# Antibody Fv variants against an ArnR1-like winged helix-turn-helix protein

Target sequence: MEILIDILKAVAEGKEKPTHIMYRANLSWIRLKKQLNFLLNQELLLEISVDNGTIYKMTPKGKEVLEYFKRLEGELYNKKTKTLPTEVYAHYK

Starting Fv: VH: QVQLQESGAGLVKPSETLSLTCGVAGGSISSGDWSWIRQPPGKGLEWIGEIFGLRSRFYNPSLKSRVTISVDTSKSQFSLKLSSVTAADTAVYYCARADISRSDYEYFDYWGQGTLVTVSS VL: DIQMTQSPSILSASVGDRVTITCRASQSIGNGLAWYQQKPGKAPTLVIYDASKLQSGVPSRFSGTESGTEFTLTISSLQPDDFATYYCQQGFGFPFTFGQGTKLEIK

Predicted structure:
Amino acid sequence: MEILIDILKAVAEGKEKPTHIMYRANLSWIRLKKQLNFLLNQELLLEISVDNGTIYKMTPKGKEVLEYFKRLEGELYNKKTKTLPTEVYAHYK
Amino acid sequence: QVQLQESGAGLVKPSETLSLTCGVAGGSISSGDWSWIRQPPGKGLEWIGEIFGLRSRFYNPSLKSRVTISVDTSKSQFSLKLSSVTAADTAVYYCARADISRSDYEYFDYWGQGTLVTVSS
Amino acid sequence: DIQMTQSPSILSASVGDRVTITCRASQSIGNGLAWYQQKPGKAPTLVIYDASKLQSGVPSRFSGTESGTEFTLTISSLQPDDFATYYCQQGFGFPFTFGQGTKLEIK
């Protein structure tokens, strides 16, 4: 789940090339390929053939999934006094 | 147990398209990561490209947009087309399978016998 | 591209010798390195994967080690069947790349 969301975040940031997504999400090539295949099968990403290879773009469904995740993250940090372990957070003031 | 066999014309004229097919036996083509790799006579190995999950195609940038890899699941085959060939494309061409189940890295555990393709007028 | 540099290019040795072949990656690849053996007129065969793991059916005289970006293939007691060309390959990044090869010859 977390790896899939990291890929969606990378694409949302404008990383379209698989190598750019790989480095932004800190994945090996084989791990990236498995996760991209899953995201394509779930219709969260589109694969587009271009002259120099393949690029990936977010679908409307992919944008919605990422927004739900971001809302969940916001609820976990904004409505509870939870902190990351010992890292006193900017979330707590 | 996977067995791979390349087939296709061994002689191709300059500027034409090199076309090869790899037959896959002893395993499911739908669950593999399938590559083409070439070796010019007396030289080293060059990865050409792959097809993953019957859909995602990744090609070596050194070959630019000249490469097309496709799959025919009903025939248990995958294919290579290399357009606009020159003498530099003369090589032994291998199809290969990558084991993706036991490592975070990609290695080729099964190879075809290889087929020499000569680009000559 | 991740460059894989092998040394030596040619290695002459006798049956029974201990030999080492070195491969250096131009950047970190973790342990994402394989070694292949290729005999004339034949396809390469996988010997070592994940830098140090022996492929099924490969004799235990073959071993691999890593230190940073340096990788070593060792044959502890060379047999007649081991004279071949050896290639390293990184399986971490894109595109996948091979070393230029090391030809292991009979002395």

The target was an ArnR1-like winged helix-turn-helix domain-containing protein, possibly a single domain of it. The site covered a helical surface that included Thr19, Trp29, Ile30, Lys33 and Asn37, along with loop residue Ser28 and strand residues Glu47, Thr54 and Tyr56. The starting Fv met it with all three CDRs of the heavy chain (HC) and CDR3 of the light chain (LC).

Binder residues are labelled HC or LC, and all others belong to the target. Numbering is sequential along each chain and follows no antibody scheme. All structures, and every gain, loss or neutral effect, were computed rather than measured.

## 1. HC D104P

HC D104P was a predicted regression from the parent sequence, here the starting Fv. In CDR-H3, HC Asp104 had lain against Arg31 and made a backbone hydrogen bond to Ser28. With proline, the complex could not be modelled reliably. Proline restricts the backbone and lacks an amide hydrogen, either of which may have disturbed that bond.

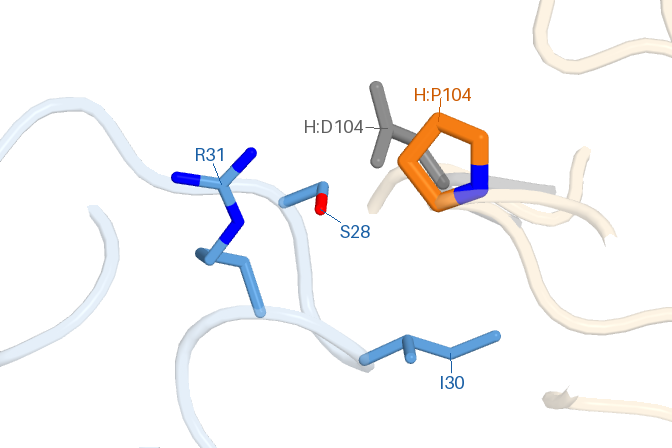
HC D104P near target Ser28, Ile30 and Arg31, with the old side chain in gray, the new one in orange and target residues in blue. Only one of the repeated predictions is pictured each time, with dashes for its possible hydrogen bonds; only those that persist from model to model count as bonds in the text.

## 2. HC D99R

For HC D99R, the computed result was a loss of binding relative to the parent sequence. HC Asp99 in CDR-H3 had only grazed Ile30, so its contacts did not explain why this candidate lacked a dependable binding mode. A longer, oppositely charged side chain may have unsettled the loop.

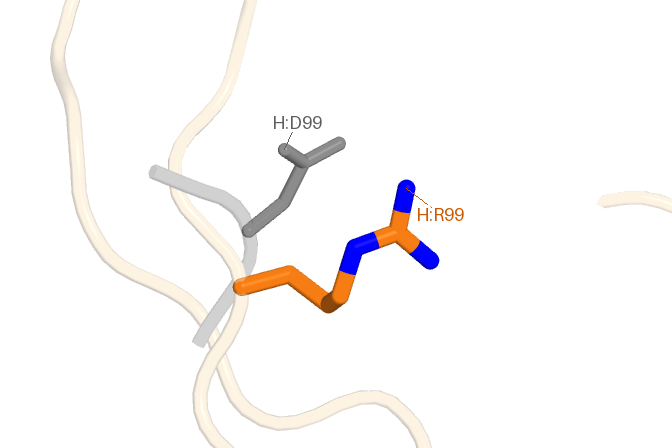
HC D99R, with no target residue close enough to be drawn.

## 3. HC G53N

When HC G53N was introduced, predicted binding improved. HC Gly53 in CDR-H2 had made no lasting contact, whereas asparagine hydrogen-bonded to Asn37. An amide can both donate and accept hydrogen bonds, which probably suited this polar stretch of helix. The mutation was carried forward.

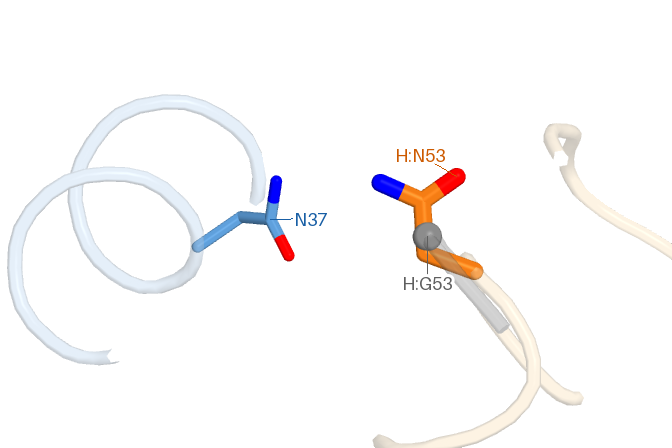
HC G53N beside target Asn37.

## 4. HC Y105F/LC G93R

The HC Y105F/LC G93R candidate was expected to keep about the affinity of the parent sequence. Either ring at HC 105 merely brushed Ile30. In CDR-L3, LC Gly93 had scarcely reached Trp29, while arginine lay against Met22 and Tyr23 and hydrogen-bonded to Asn26 and the Leu27 backbone.

Other contacts shifted, with HC Glu106 meeting Ile30 and HC Phe52 leaving Asn37. The cost of ordering and desolvating arginine may have offset its new interactions. Neither mutation was kept.

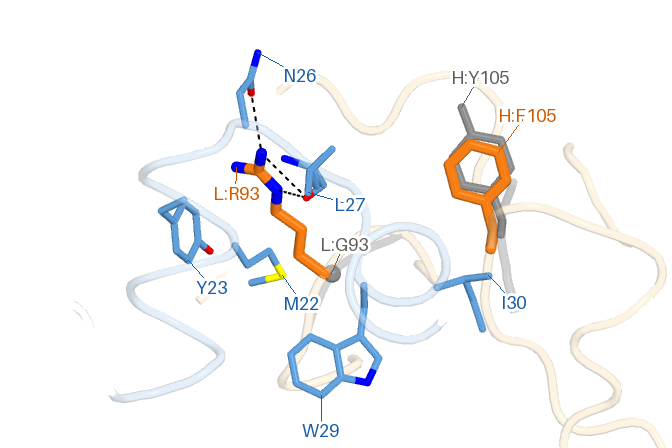
HC Y105F/LC G93R with target Met22, Tyr23, Asn26, Leu27, Trp29 and Ile30.

## 5. HC R55S/F58I

Modelled affinity for HC R55S/F58I was similar to that of the parent sequence. In CDR-H2, HC Arg55 had touched Leu40 and hydrogen-bonded to Asn41, but serine found no regular partner. HC Phe58 had rested on Pro18, Trp29 and Lys33, while isoleucine met Lys34 and Asn37. The Fv sat differently on the target, so the tie said little about either mutation in the original arrangement. Both were dropped.

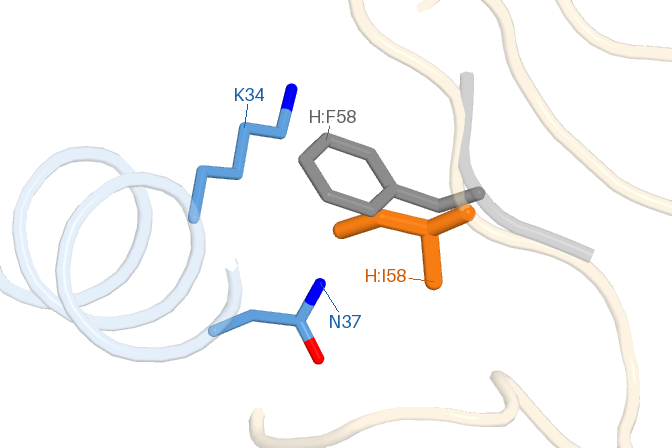
HC F58I near target Lys34 and Asn37, with the old binder superimposed on the new binding arrangement.

## 6. HC R57T

The HC R57T candidate lost a great deal of predicted affinity. HC Arg57 had hydrogen-bonded through its backbone to Thr54, and with threonine the Fv could not be placed with confidence. Since that contact used the main chain, threonine's β-branching may have distorted CDR-H2 where it met the target strand.

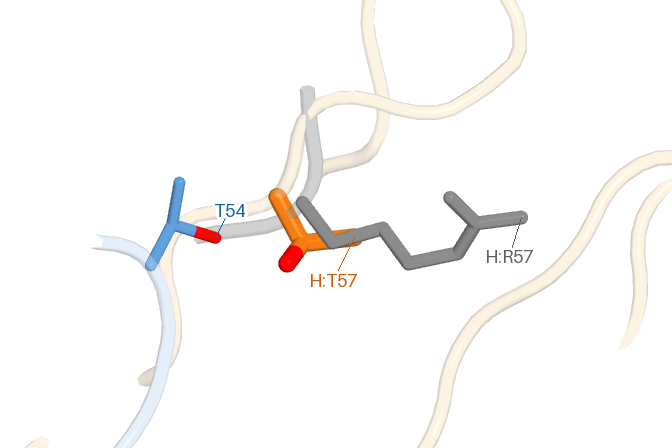
HC R57T near target Thr54, with the candidate superimposed on the earlier design's binding arrangement.

## 7. HC E50S

HC E50S was a large predicted step back from the parent sequence. HC Glu50 in CDR-H2 had hydrogen-bonded to Trp29 and lain against Lys33, forming a salt bridge. No convincing complex emerged with serine, which is uncharged and was probably too short to serve both partners.

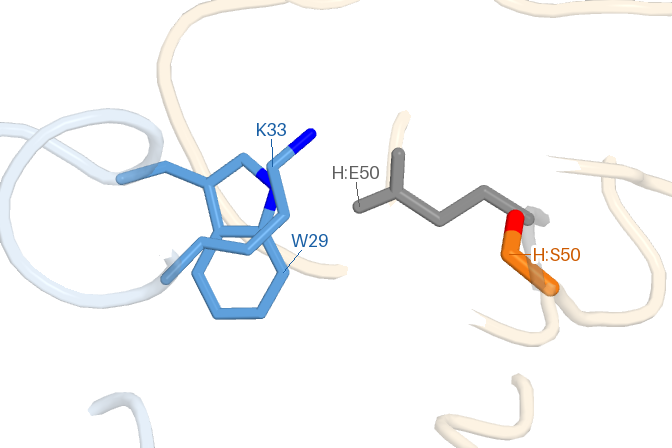
HC E50S with target Trp29 and Lys33.

## 8. HC S56G

For HC S56G, the calculation gave a large loss of binding. HC Ser56 had hydrogen-bonded to Glu47 on a target strand, and the glycine candidate had no well-defined placement. Losing the hydroxyl and loosening the CDR-H2 backbone could both have contributed.

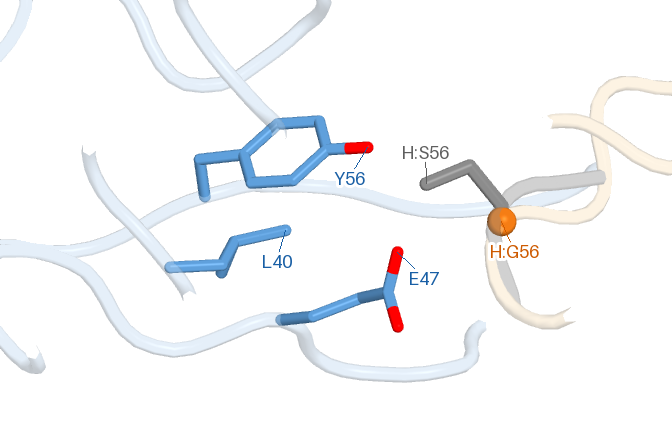
HC S56G with target Leu40, Glu47 and Tyr56.

## 9. HC D104I/LC F92M

When HC D104I/LC F92M was introduced, predicted binding weakened sharply. In this parent sequence, HC Asp104 had a salt bridge to Arg31 and a backbone hydrogen bond to Ser28. LC Phe92 rested on Ser28 and bonded to Trp29 backbone to backbone. The candidate gave no trustworthy complex. Branched, nonpolar isoleucine may have fitted poorly among polar neighbours, but the effects of the two mutations could not be separated.

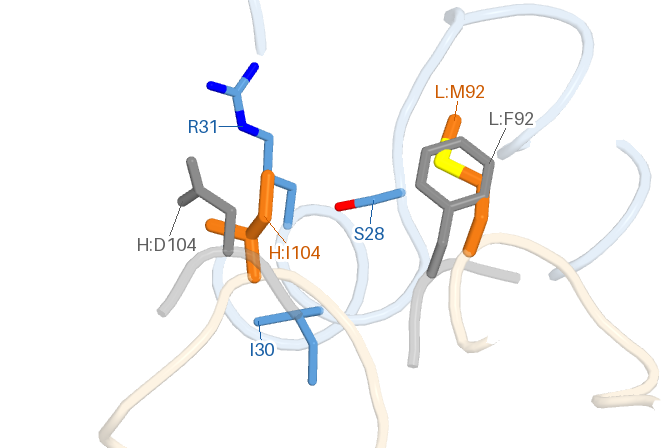
HC D104I/LC F92M with target Ser28, Ile30 and Arg31.

## 10. HC F58L/LC F92Y

The HC F58L/LC F92Y candidate was expected to bind far more tightly than the parent sequence. HC Leu58 kept the contact with Trp29 but traded Pro18 and Lys33 for Thr19. LC Tyr92 gave up Ser28 and Trp29 and made no persistent contact.

Nearby, HC Phe52 left Asn37 and gained Trp29, HC Asp33 settled against Lys33, and HC Asn53 hydrogen-bonded to the Lys33 backbone. HC Glu50 lost its packing against Lys33, as did LC Phe94 against Trp29. The smaller leucine may have let CDR-H2 seat better, although neither mutation was tested alone. Both were carried forward.

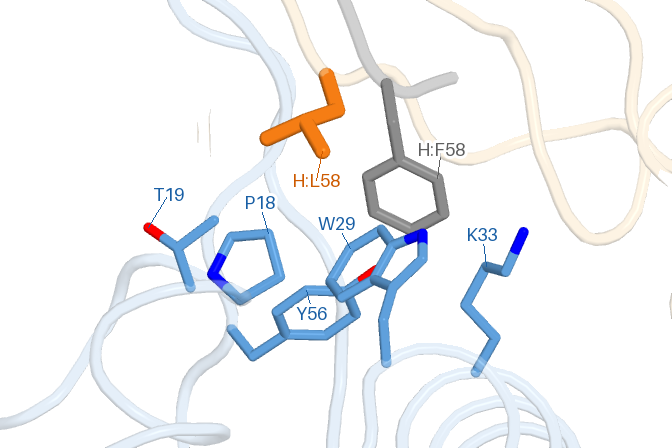
HC F58L with target Pro18, Thr19, Trp29, Lys33 and Tyr56.

## 11. HC R55G/S56G

Computed affinity for HC R55G/S56G was lower than that of the new parent sequence. HC Arg55 had lain along Leu40 and formed a salt bridge with Glu47. HC Ser56 had touched Thr54 and hydrogen-bonded to Glu47 and Tyr56. The glycines only skimmed the strands, and HC Lys64 lost contact with Asn52. Removing both partners of Glu47 plausibly caused the decline, perhaps together with added loop flexibility.

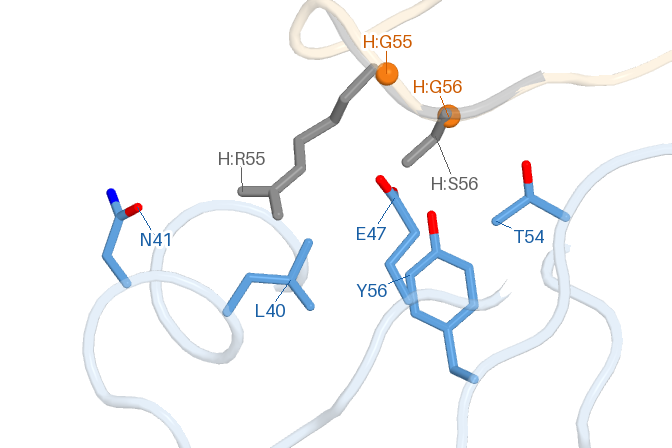
HC R55G/S56G with target Leu40, Asn41, Glu47, Thr54 and Tyr56.

## 12. HC F52Q

The HC F52Q candidate lost much of its predicted affinity. The ring of HC Phe52 had sat against Pro18, Trp29 and Lys33, and with glutamine the binding mode became uncertain. A flexible polar amide was probably a poor substitute against two rings and the aliphatic stem of a lysine.

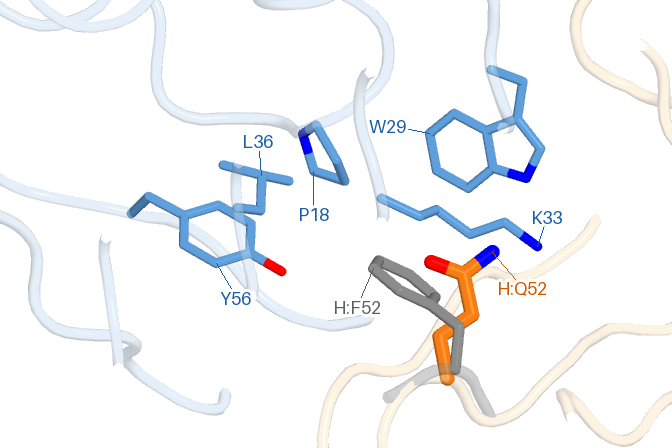
HC F52Q with target Pro18, Trp29, Lys33, Leu36 and Tyr56, the candidate overlaid on the earlier design's binding arrangement.

## 13. LC F94P

LC F94P was a predicted improvement on the parent sequence. LC Phe94 had contacted Thr19 and made a backbone hydrogen bond to Tyr23. Proline gave up that bond but lay against both Thr19 and Trp29. Its compact ring may have fitted the indole well and stiffened CDR-L3, outweighing losses elsewhere, such as the hydrogen bond from HC Asp104 to Ser28. The mutation was carried forward.

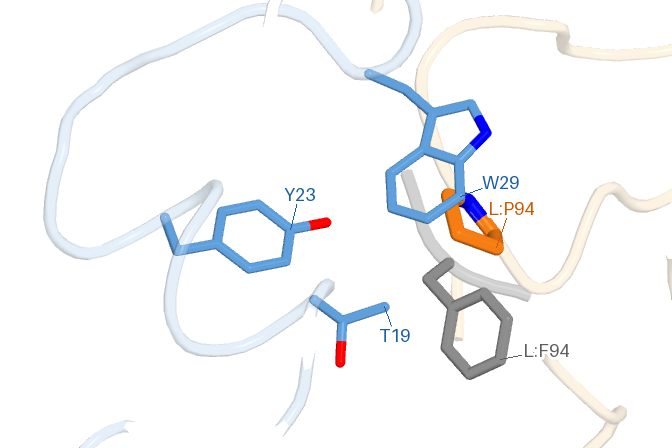
LC F94P with target Thr19, Tyr23 and Trp29.

## 14. HC D104N

For HC D104N, modelled binding was about level with the parent sequence. HC Asp104 by then simply rested against Ser28, with no salt bridge to Arg31, and the similarly shaped asparagine did the same. The charge appeared dispensable in this background. The mutation was not kept.

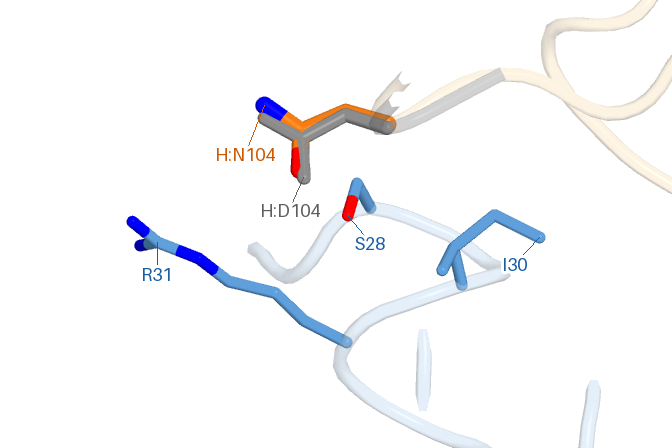
HC D104N with target Ser28, Ile30 and Arg31.

## 15. HC R57G

When HC R57G was introduced, predicted binding was essentially unchanged. Glycine preserved the backbone hydrogen bonds to Thr54. Elsewhere, HC Asp104 regained its bond to Ser28, HC Asn53 switched its bond from Lys33 to Asn37, and HC Arg55 left Leu40. The arginine side chain at HC 57 thus seemed unnecessary, consistent with threonine's shape causing the loss in candidate 6, though the parent sequences differed. The mutation was not kept.

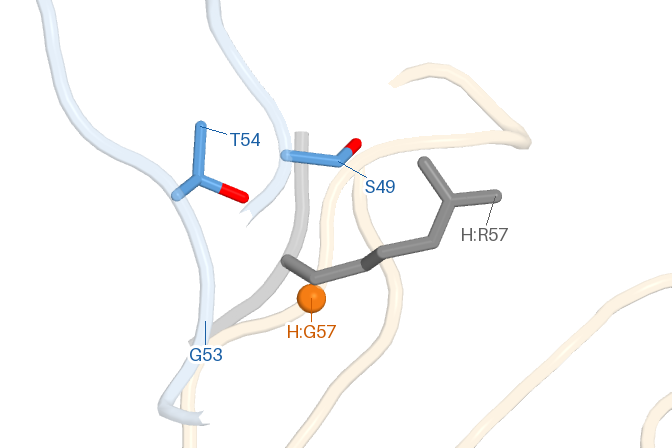
HC R57G with target Ser49, Gly53 and Thr54.

## Final design and target preferences

Candidate 13 was the best overall, carrying HC G53N/F58L and LC F92Y/F94P. It was predicted to bind far better than the starting Fv, and its interface was modelled with confidence.

Final Fv: VH: QVQLQESGAGLVKPSETLSLTCGVAGGSISSGDWSWIRQPPGKGLEWIGEIFNLRSRLYNPSLKSRVTISVDTSKSQFSLKLSSVTAADTAVYYCARADISRSDYEYFDYWGQGTLVTVSS VL: DIQMTQSPSILSASVGDRVTITCRASQSIGNGLAWYQQKPGKAPTLVIYDASKLQSGVPSRFSGTESGTEFTLTISSLQPDDFATYYCQQGYGPPFTFGQGTKLEIK

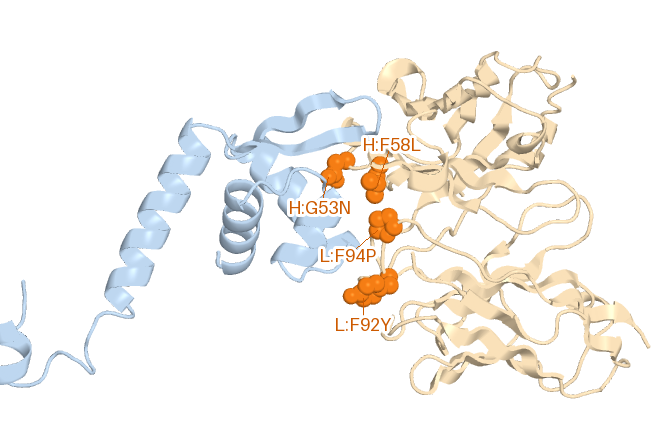
The whole final complex, with the target in pale blue, the binder in pale orange and side chains that differ from the start as orange spheres.

The predictions favored a binder built around Trp29 and Lys33. Nonpolar side chains surrounded Trp29: aromatic HC Phe52 and LC Phe96, and compact HC Leu58 and LC Pro94, both of which also covered Thr19. The gain with HC Leu58 was seen only alongside LC Tyr92. Acidic HC Asp33, HC Glu50 and HC Glu106 paired with Lys33.

Along CDR-H2, they favored an amide at HC 53 near Asn37, a small hydroxyl at HC 56 for Glu47 and Tyr56, and a backbone at HC 57 able to bond to Thr54. HC Arg55 added a salt bridge to Glu47, though its contribution was never isolated. In CDR-H3, HC 104 accepted aspartate or asparagine.

The predictions disfavored serine at HC 50, glutamine at HC 52, glycine at HC 56, threonine at HC 57, arginine at HC 99, and proline or possibly isoleucine at HC 104.